A tryptophan on one strand of the target, a stress-response A/B barrel domain-containing protein, marks the spot where the tip of a 73-residue minibinder comes to rest. Structures and effects on binding alike are computed here, and none has been measured.

Target sequence: MVKHVILWQLDDKLSEQEKETIKTEIKQGLEGLHGKIPGLVEIHVNKDGLSSSNADLMLDSLFEDEAALKGYAQHPEHVKVADSKVRPYTKTRVCLDYEV

Starting binder: SLEEQIKALKKKLKNLFKKLQDPNISEEDKDKIYDEYMEVYKQLVAAQAEAAALGLGKGKGAAADDDEWFAAY

Modelled complex:
């Protein structure tokens, strides 16, 4: 199985209210891919970090294999969420993919 | 070659997605382009599975990092 983990920082120009709305929409959009993507086993977005955090949210997802992760990246439902809800509002993306 | 086919299919997906982002597109045309995207996507998945079975592109990272447009989010 393959874990796909991302940490994001949101754009500094966003207000605290805008960040809260955007984090909620990202969580809903990405977690809503559950059941739509072949080989996607689990998907969770953590948006409520403690004040010691320097990232704004985290994607924590699990795929059957690397082929499923590749299919996810290219799937139109994922690309739609990533392009409309994530990419416009994020300045930093750090990704770690690993086998489990 | 299979690698050239995969590259062409990825290019098709990028172009179809750009059409879906057009704010002036009708709902009817959006549905047609989405259906075409799904057809090309299925062809890409099949071609990538064949490439992996043949050991082409070393299997690791070739699909994940070759195209920033389709980075997994």
């Amino acid at each position: 199985m393959v874990k796909h983990v991302i940490l994001w920082q949101l754009d500094d120009k966003l207000s605290e209210q805008e960040k809260e709305t955007i984090k909620t929409e990202i969580k809903q959009g990405l977690e809503g891919l559950h059941g739509k993507i072949p080989g996607l086993v689990e998907i969770h977005v953590n948006k409520d970090g403690l004040s010691s955090s320097n990232a704004d949210l985290m994607l924590d997802s699990l795929f059957e294999d690397e082929a499923a992760l590749k299919g996810y990246a290219q799937h139109p439902e994922h690309v739609k969420v990533a392009d409309s809800k994530v990419r416009p509002y994020t300045k930093t993306r750090v990704c770690l993919d690993y086998e489990v | 070659s299979l690698e050239e086919q995969i590259k062409a299919l990825k290019k098709k997906l990028k172009n179809l997605f750009k059409k879906l982002q057009d704010p002036n597109i009708s709902e009817e045309d959006k549905d047609k382009i989405y259906d075409e995207y799904m057809e090309v996507y299925k062809q890409l998945v099949a071609a990538q599975a064949e490439a992996a079975a043949l050991g082409l592109g070393k299997g690791k990272g070739a699909a994940a990092d070759d195209d920033e447009w389709f980075a997994a989010y």

The binder begins with two areas of contact. Its first two helices lie against the target's largely helical stretch from Lys70 to Asp83, while its tail reaches toward the target's Trp8 and Arg93. All mutations are in the binder, and each variant is compared with the baseline, the best design so far.

## Positions 21, 34 and 41

Q: Were the binder to carry Gln21 to Arg, Tyr34 to Phe and Tyr41 to Gln, how would it fare?

A: Likely worse than the baseline. All three original side chains make hydrogen bonds to the target: Gln21 to Asp83, Tyr34 to Glu77, and Tyr41 to the backbone of Gly71. The variant cannot be placed reliably. Losing a hydroxyl at 34 or a ring at 41 could matter, but no single mutation can be blamed.

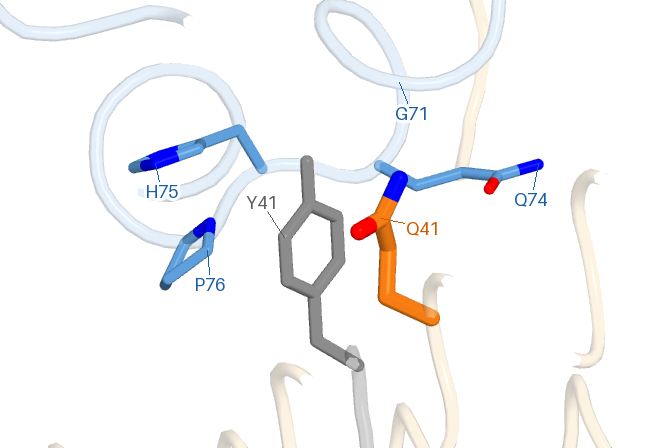
Tyr41 to Gln, with the old side chain gray, the new one orange, and target residues Gly71, Gln74, His75 and Pro76 blue. Dashes in these pictures mark polar contacts in a single prediction; a bond that most other predictions lack is treated as absent in the text.

## Position 34

Q: Does Tyr34 to Gly cost us anything in binding?

A: Yes, predicted binding drops. From the second helix, Tyr34 rests on the target's Pro76 and bonds to its Glu77. The variant has no dependable pose, but glycine offers no side chain for either contact and tends to loosen a helix.

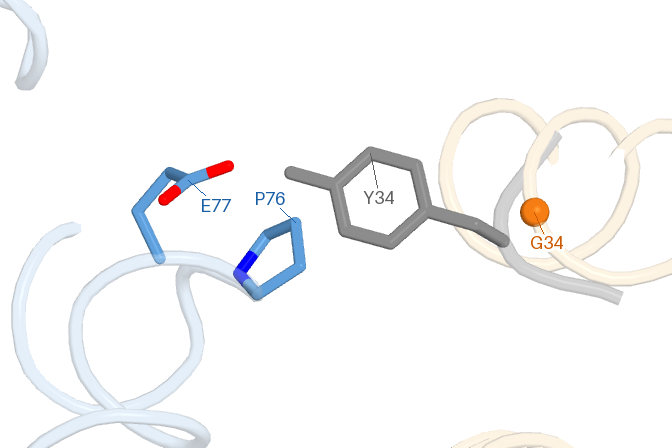
Tyr34 to Gly beside the target's Pro76 and Glu77.

## Positions 41, 48 and 63

Q: Verdict on Tyr41 to Thr, Gln48 to His and Ala63 to Asp?

A: Detrimental, by prediction. In the baseline, Tyr41 covers the target's Gly71, Gln74 and His75, Gln48 bonds to that same Gln74, and Ala63 has no lasting contact. The new arrangement is uncertain. Short, branched threonine seems a poor substitute for a ring, though its effect is not isolated.

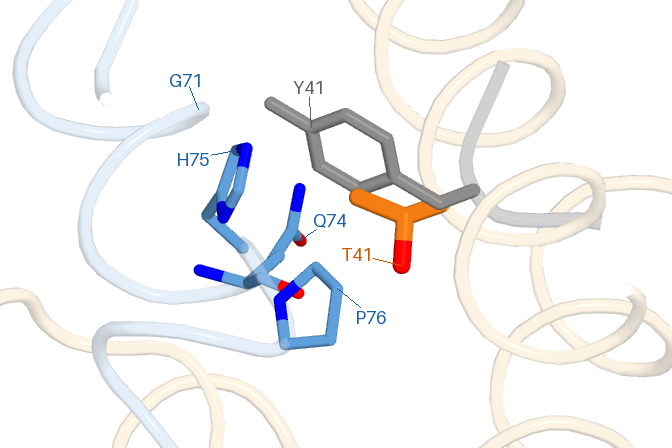
Tyr41 to Thr, overlaid on the earlier pose, near the target's Gly71, Gln74, His75 and Pro76.

## Position 48

Q: Would you expect Gln48 to Trp to help this binder engage the target?

A: No, it is expected to hinder engagement. Gln48, on the second helix, leans on the target's Lys70 and hydrogen-bonds to its Gln74. A bulky indole may fit this polar spot badly, although there is no trustworthy pose to confirm that.

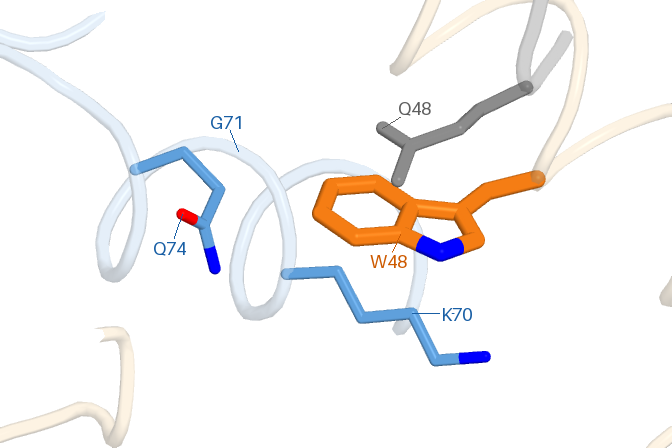
Gln48 to Trp near the target's Lys70, Gly71 and Gln74.

## Position 73

Q: How would the binder fare with Tyr73 to Asp?

A: Likely on par with the baseline, so it is not kept. The terminal tyrosine contacts the target's Trp8, His78, Ala82, Val86, Arg87 and Arg93. Aspartate covers less, but still meets Trp8 and Ala82, retains the backbone hydrogen bonds to the target's Tyr72 and His78, and forms salt bridges with both arginines. The binder's Ala71 also gains a backbone bond to Arg87. Polar contacts plausibly repay the lost packing.

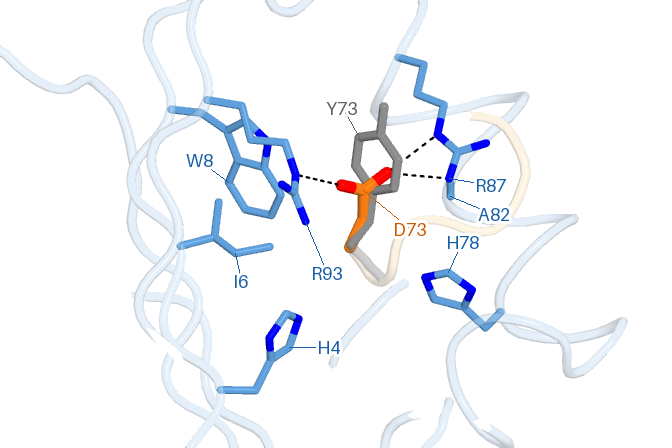
Tyr73 to Asp among the target's Trp8, His78, Ala82, Arg87 and Arg93.

## Position 21

Q: Is there a price for Gln21 to Asn?

A: No, predicted binding holds, and the baseline stays. Shortening this first-helix side chain by one carbon reduces its hydrogen bond with the target's Asp83 to a glancing touch. That bond apparently contributes little.

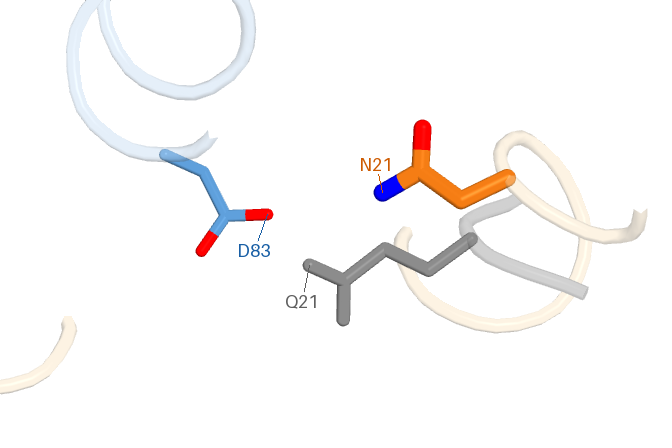
Gln21 to Asn beside the target's Asp83.

## Position 71

Q: Verdict on Ala71 to Lys?

A: Neutral in the prediction, and not adopted. This tail alanine only grazes the target. Lysine lies against the target's Arg93, bringing positive charges together, while the binder's Tyr73 loses its contact with that arginine. The gain and the penalties may cancel.

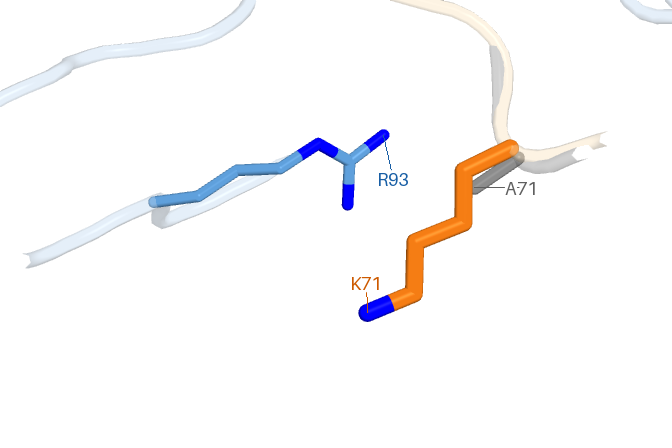
Ala71 to Lys next to the target's Arg93.

## Positions 37, 41 and 71

Q: Would you expect Tyr37 to Thr, Tyr41 to Thr and Ala71 to His to help?

A: No, they are predicted to hinder binding. Both tyrosines hydrogen-bond to the target's backbone, and together they cover its Gln74, His75 and Pro76. Threonines probably cannot reach as far. Still, the variant's placement is unresolved, and the histidine in the tail may share responsibility.

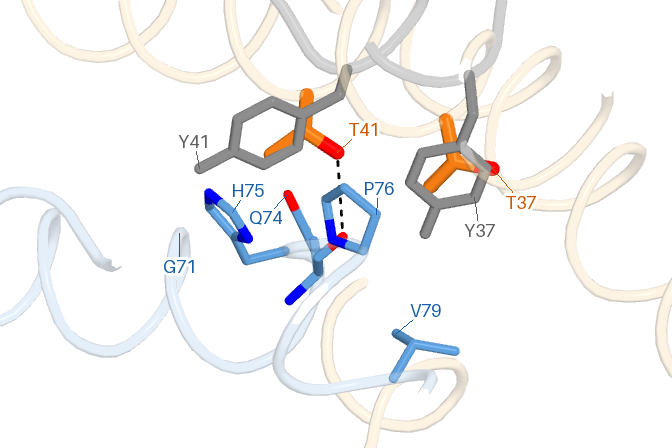
Tyr37 to Thr and Tyr41 to Thr facing the target's Gly71, Gln74, His75, Pro76 and Val79.

## Position 35

Q: Were the binder to carry Asp35 to Ala, how would it compare?

A: Likely level with the baseline, which remains the starting design. Neither side chain at this second-helix position makes steady contact with the target, so the charge seems dispensable.

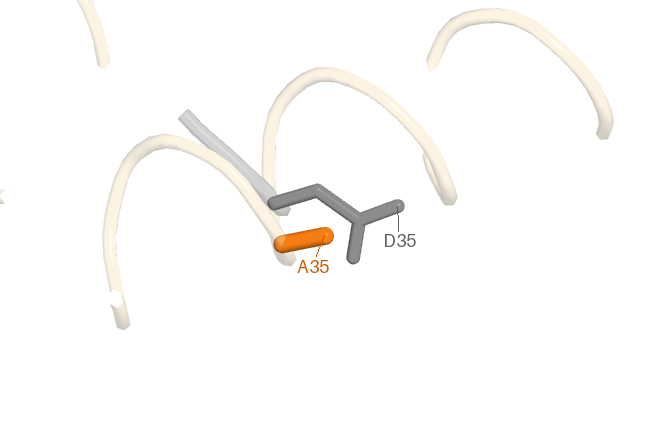
Asp35 to Ala, with no target residue near enough to draw.

## Position 70

Q: Does Phe70 to Tyr cost us anything?

A: No, it gains predicted binding and becomes the baseline. In the tail, phenylalanine touches the target's Gln74, and tyrosine reaches its Ala73 too. The helices also adjust: the binder's Tyr34, Tyr37 and Tyr41 pick up the target's Lys80, Val79 and Pro76, respectively. Meanwhile, Tyr41 lets go of the target's Gly71, and the binder's Phe17 leaves Lys80. The benefit may come from this resettling as much as from the added hydroxyl itself.

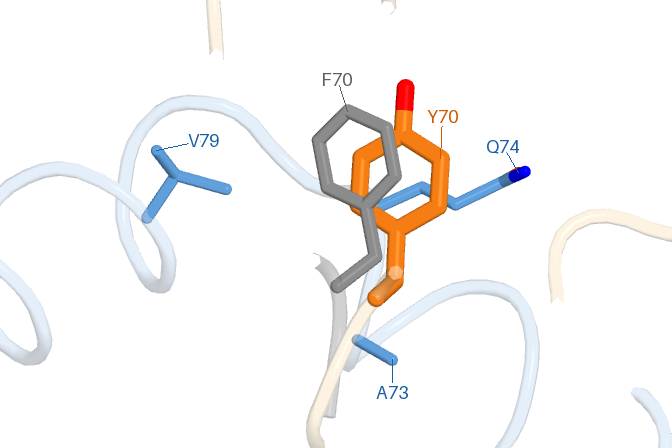
Phe70 to Tyr with the target's Ala73, Gln74 and Val79.

## Positions 34, 37 and 70

Q: Verdict on Tyr34 to Phe, Tyr37 to Phe and Tyr70 to Pro?

A: Strongly detrimental, as computed. No credible pose emerges, so we reason from the baseline, where Tyr34 meets the target's Lys80. Phenylalanine preserves that ring, but at 37 it cannot make the side-chain bond to the backbone of the target's Gln74. Proline removes the aromatic ring at 70 and constrains the tail. These effects cannot be separated.

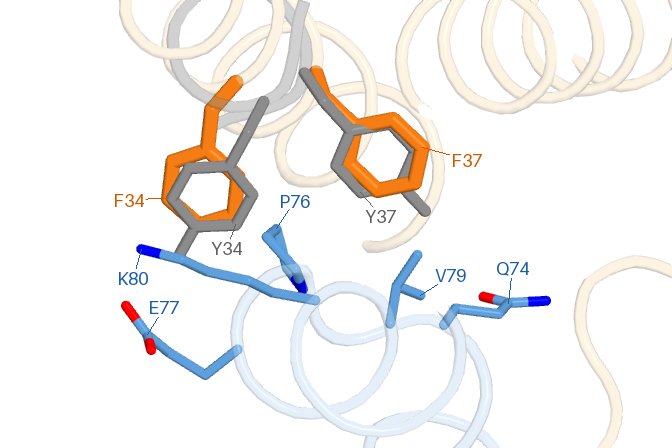
Tyr34 to Phe and Tyr37 to Phe near the target's Gln74, Pro76, Glu77, Val79 and Lys80.

## Position 21 again

Q: Would you expect Gln21 to Trp to help?

A: No, modelled engagement seems unaffected, and glutamine stays. In this baseline Gln21 rests against the target's Arg87, as does tryptophan. The binder's Leu20 gains a backbone bond to that arginine, while its Lys30 pairs with the target's Asp83 but also nears the positive Arg87. These changes appear to bring no net advantage.

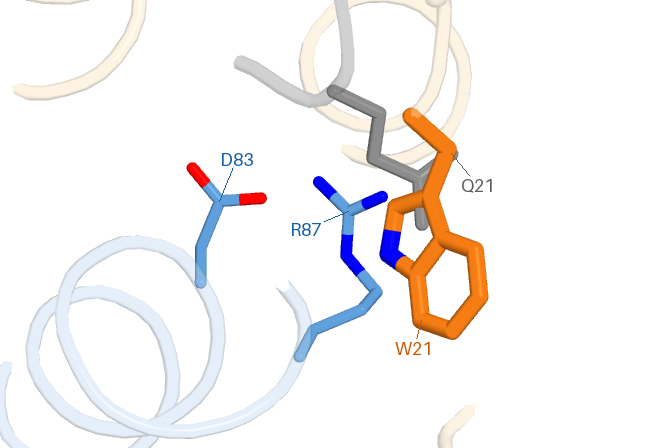
Gln21 to Trp beside the target's Asp83 and Arg87.

## Position 67

Q: How would a binder carrying Asp67 to Tyr fare?

A: Likely about as well as the baseline, so it is set aside. This third-helix aspartate brushes the target's Gln74, and tyrosine merely brushes its Asp97 instead. A salt bridge from the binder's Lys30 to the target's Asp83 appears again, without evident benefit.

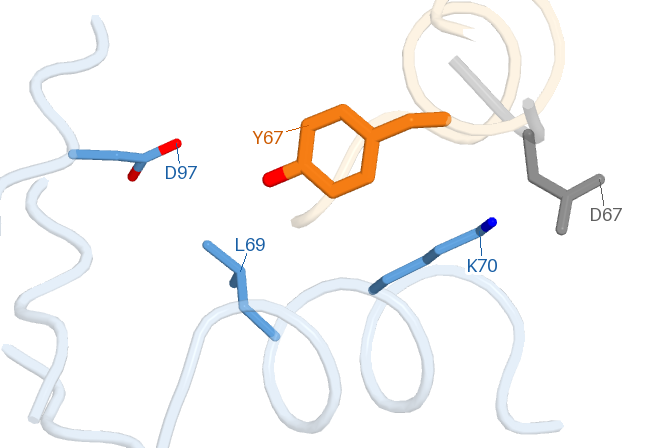
Asp67 to Tyr, with the old binder overlaid on the new pose, near the target's Leu69, Lys70 and Asp97.

## Position 71 again

Q: Do we give up any binding with Ala71 to Gln?

A: No, predicted binding improves, and the mutation is carried forward. Alanine hardly reaches the target's Ala73 and His78, whereas glutamine lies against its Arg93. Lysine reaches that arginine too, without benefit in the starting design, which suggests that the contact pays when it brings no positive charge. The gain comes despite the binder's Lys30 approaching the target's Arg87.

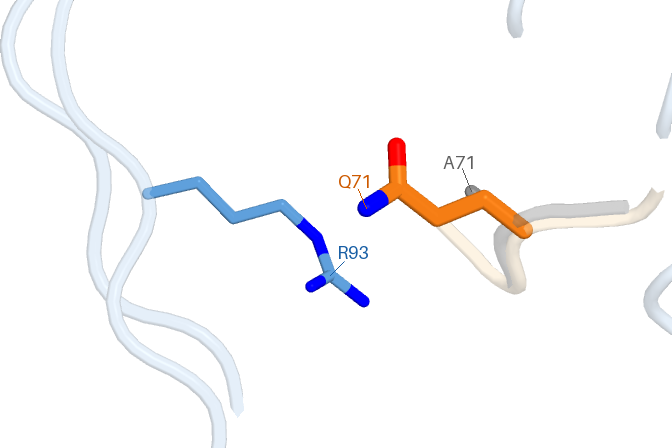
Ala71 to Gln next to the target's Arg93.

## Position 73 again

Q: Verdict on Tyr73 to Asp in the present baseline?

A: Neutral again by prediction, so tyrosine stays. Aspartate gives up packing against the target's His78, Val86 and Arg87, preserves the backbone bonds, and forms salt bridges to its Arg87 and Arg93. A pocket with both nonpolar and positive walls seems to accept either a ring or an acid.

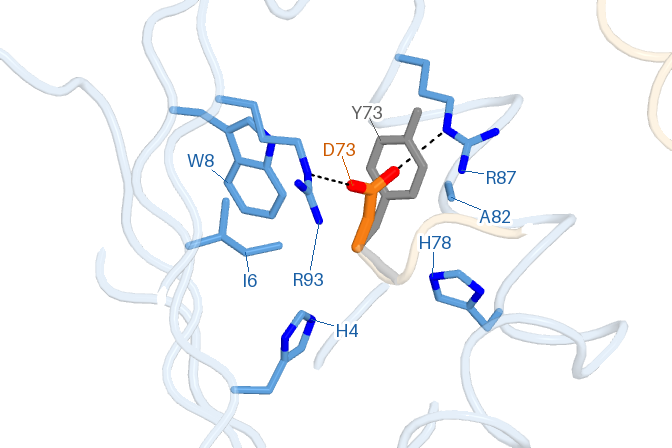
Tyr73 to Asp surrounded by the target's Trp8, His78, Ala82, Arg87 and Arg93.

## Position 17

Q: Would you expect Phe17 to Tyr to help?

A: Yes, it is predicted to help, and it joins the baseline. Either ring extends from the first helix to the target's Val79, and the hydroxyl has no evident partner. The binder's Lys30 no longer sits close to the target's Arg87, which may ease repulsion, but the contacts do not clearly explain the gain.

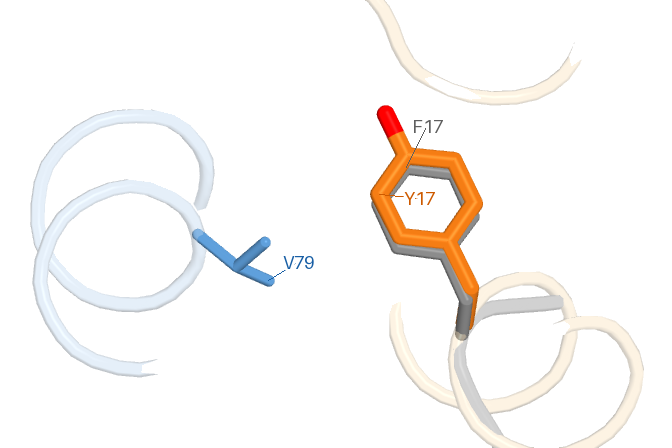
Phe17 to Tyr against the target's Val79.

## Positions 38, 59 and 73

Q: Were the binder to carry Met38 to Ala, Gly59 to Glu and Tyr73 to Asp, how would it fare?

A: Likely better than the baseline, and all three are kept. Ala38 touches the target's Pro76 as methionine does, and loop position 59 has no steady contact either way. Asp73 retains the backbone bonds and trades some packing for a salt bridge to the target's Arg93. The binder's Leu20 and Tyr37 gain packing with the target's Asp83 and Gln74, respectively, while Tyr34 leaves the target's Val79. Asp73 alone is neutral in earlier baselines and the others are untested singly, so credit goes to the combination.

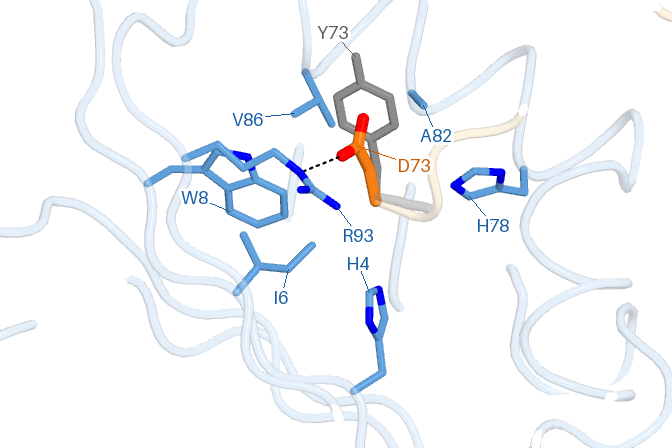
Tyr73 to Asp among the target's Trp8, His78, Ala82, Val86 and Arg93.

## Position 45

Q: Does Val45 to Met cost us anything?

A: No cost is predicted, but no gain either, so valine stays. Neither residue engages the target steadily from this spot on the second helix, which probably explains the indifference.

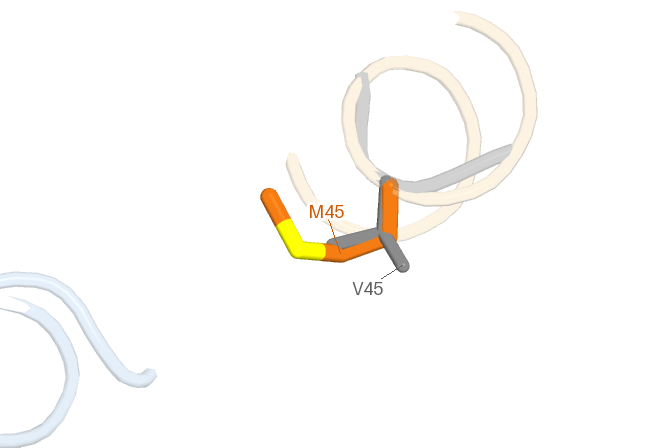
Val45 to Met, with no target residue close enough to show.

## What the target wants

The best design carries Phe17 to Tyr, Met38 to Ala, Gly59 to Glu, Phe70 to Tyr, Ala71 to Gln and Tyr73 to Asp. It is predicted to be far better than the start, with a confidently modelled interface.

Final binder: SLEEQIKALKKKLKNLYKKLQDPNISEEDKDKIYDEYAEVYKQLVAAQAEAAALGLGKEKGAAADDDEWYQAD

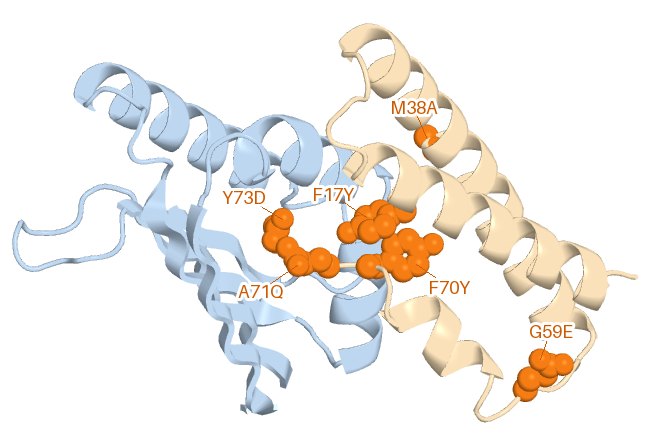
The whole final complex, with the target pale blue, the binder pale orange, and side chains that differ from the start as orange spheres.

Along the helices, the predictions favor tyrosines at binder positions 17, 34, 37 and 41, covering the target from Gln74 to Asp83. Tyr34 ends up hydrogen-bonded to the target's Asp83, which the binder's Leu20 and Lys30 also meet, and Tyr37 bonds to the backbone of the target's Gln74. Alanine suffices at 38, while 21, 35, 45 and 67 tolerate the single mutations tried.

In the tail, they favor tyrosine at 70 and uncharged, polar glutamine at 71, beside the target's Arg93. Binder residues 72 and 73 hold on through backbone hydrogen bonds, with either a ring or an acid at 73 next to the target's Trp8.

They argue against glycine at 34 and tryptophan at 48, and find no advantage in positive charge at 71. Replacing Tyr37 or Tyr41, or putting proline at 70, also looks unfavorable, though that evidence comes only from combined mutations.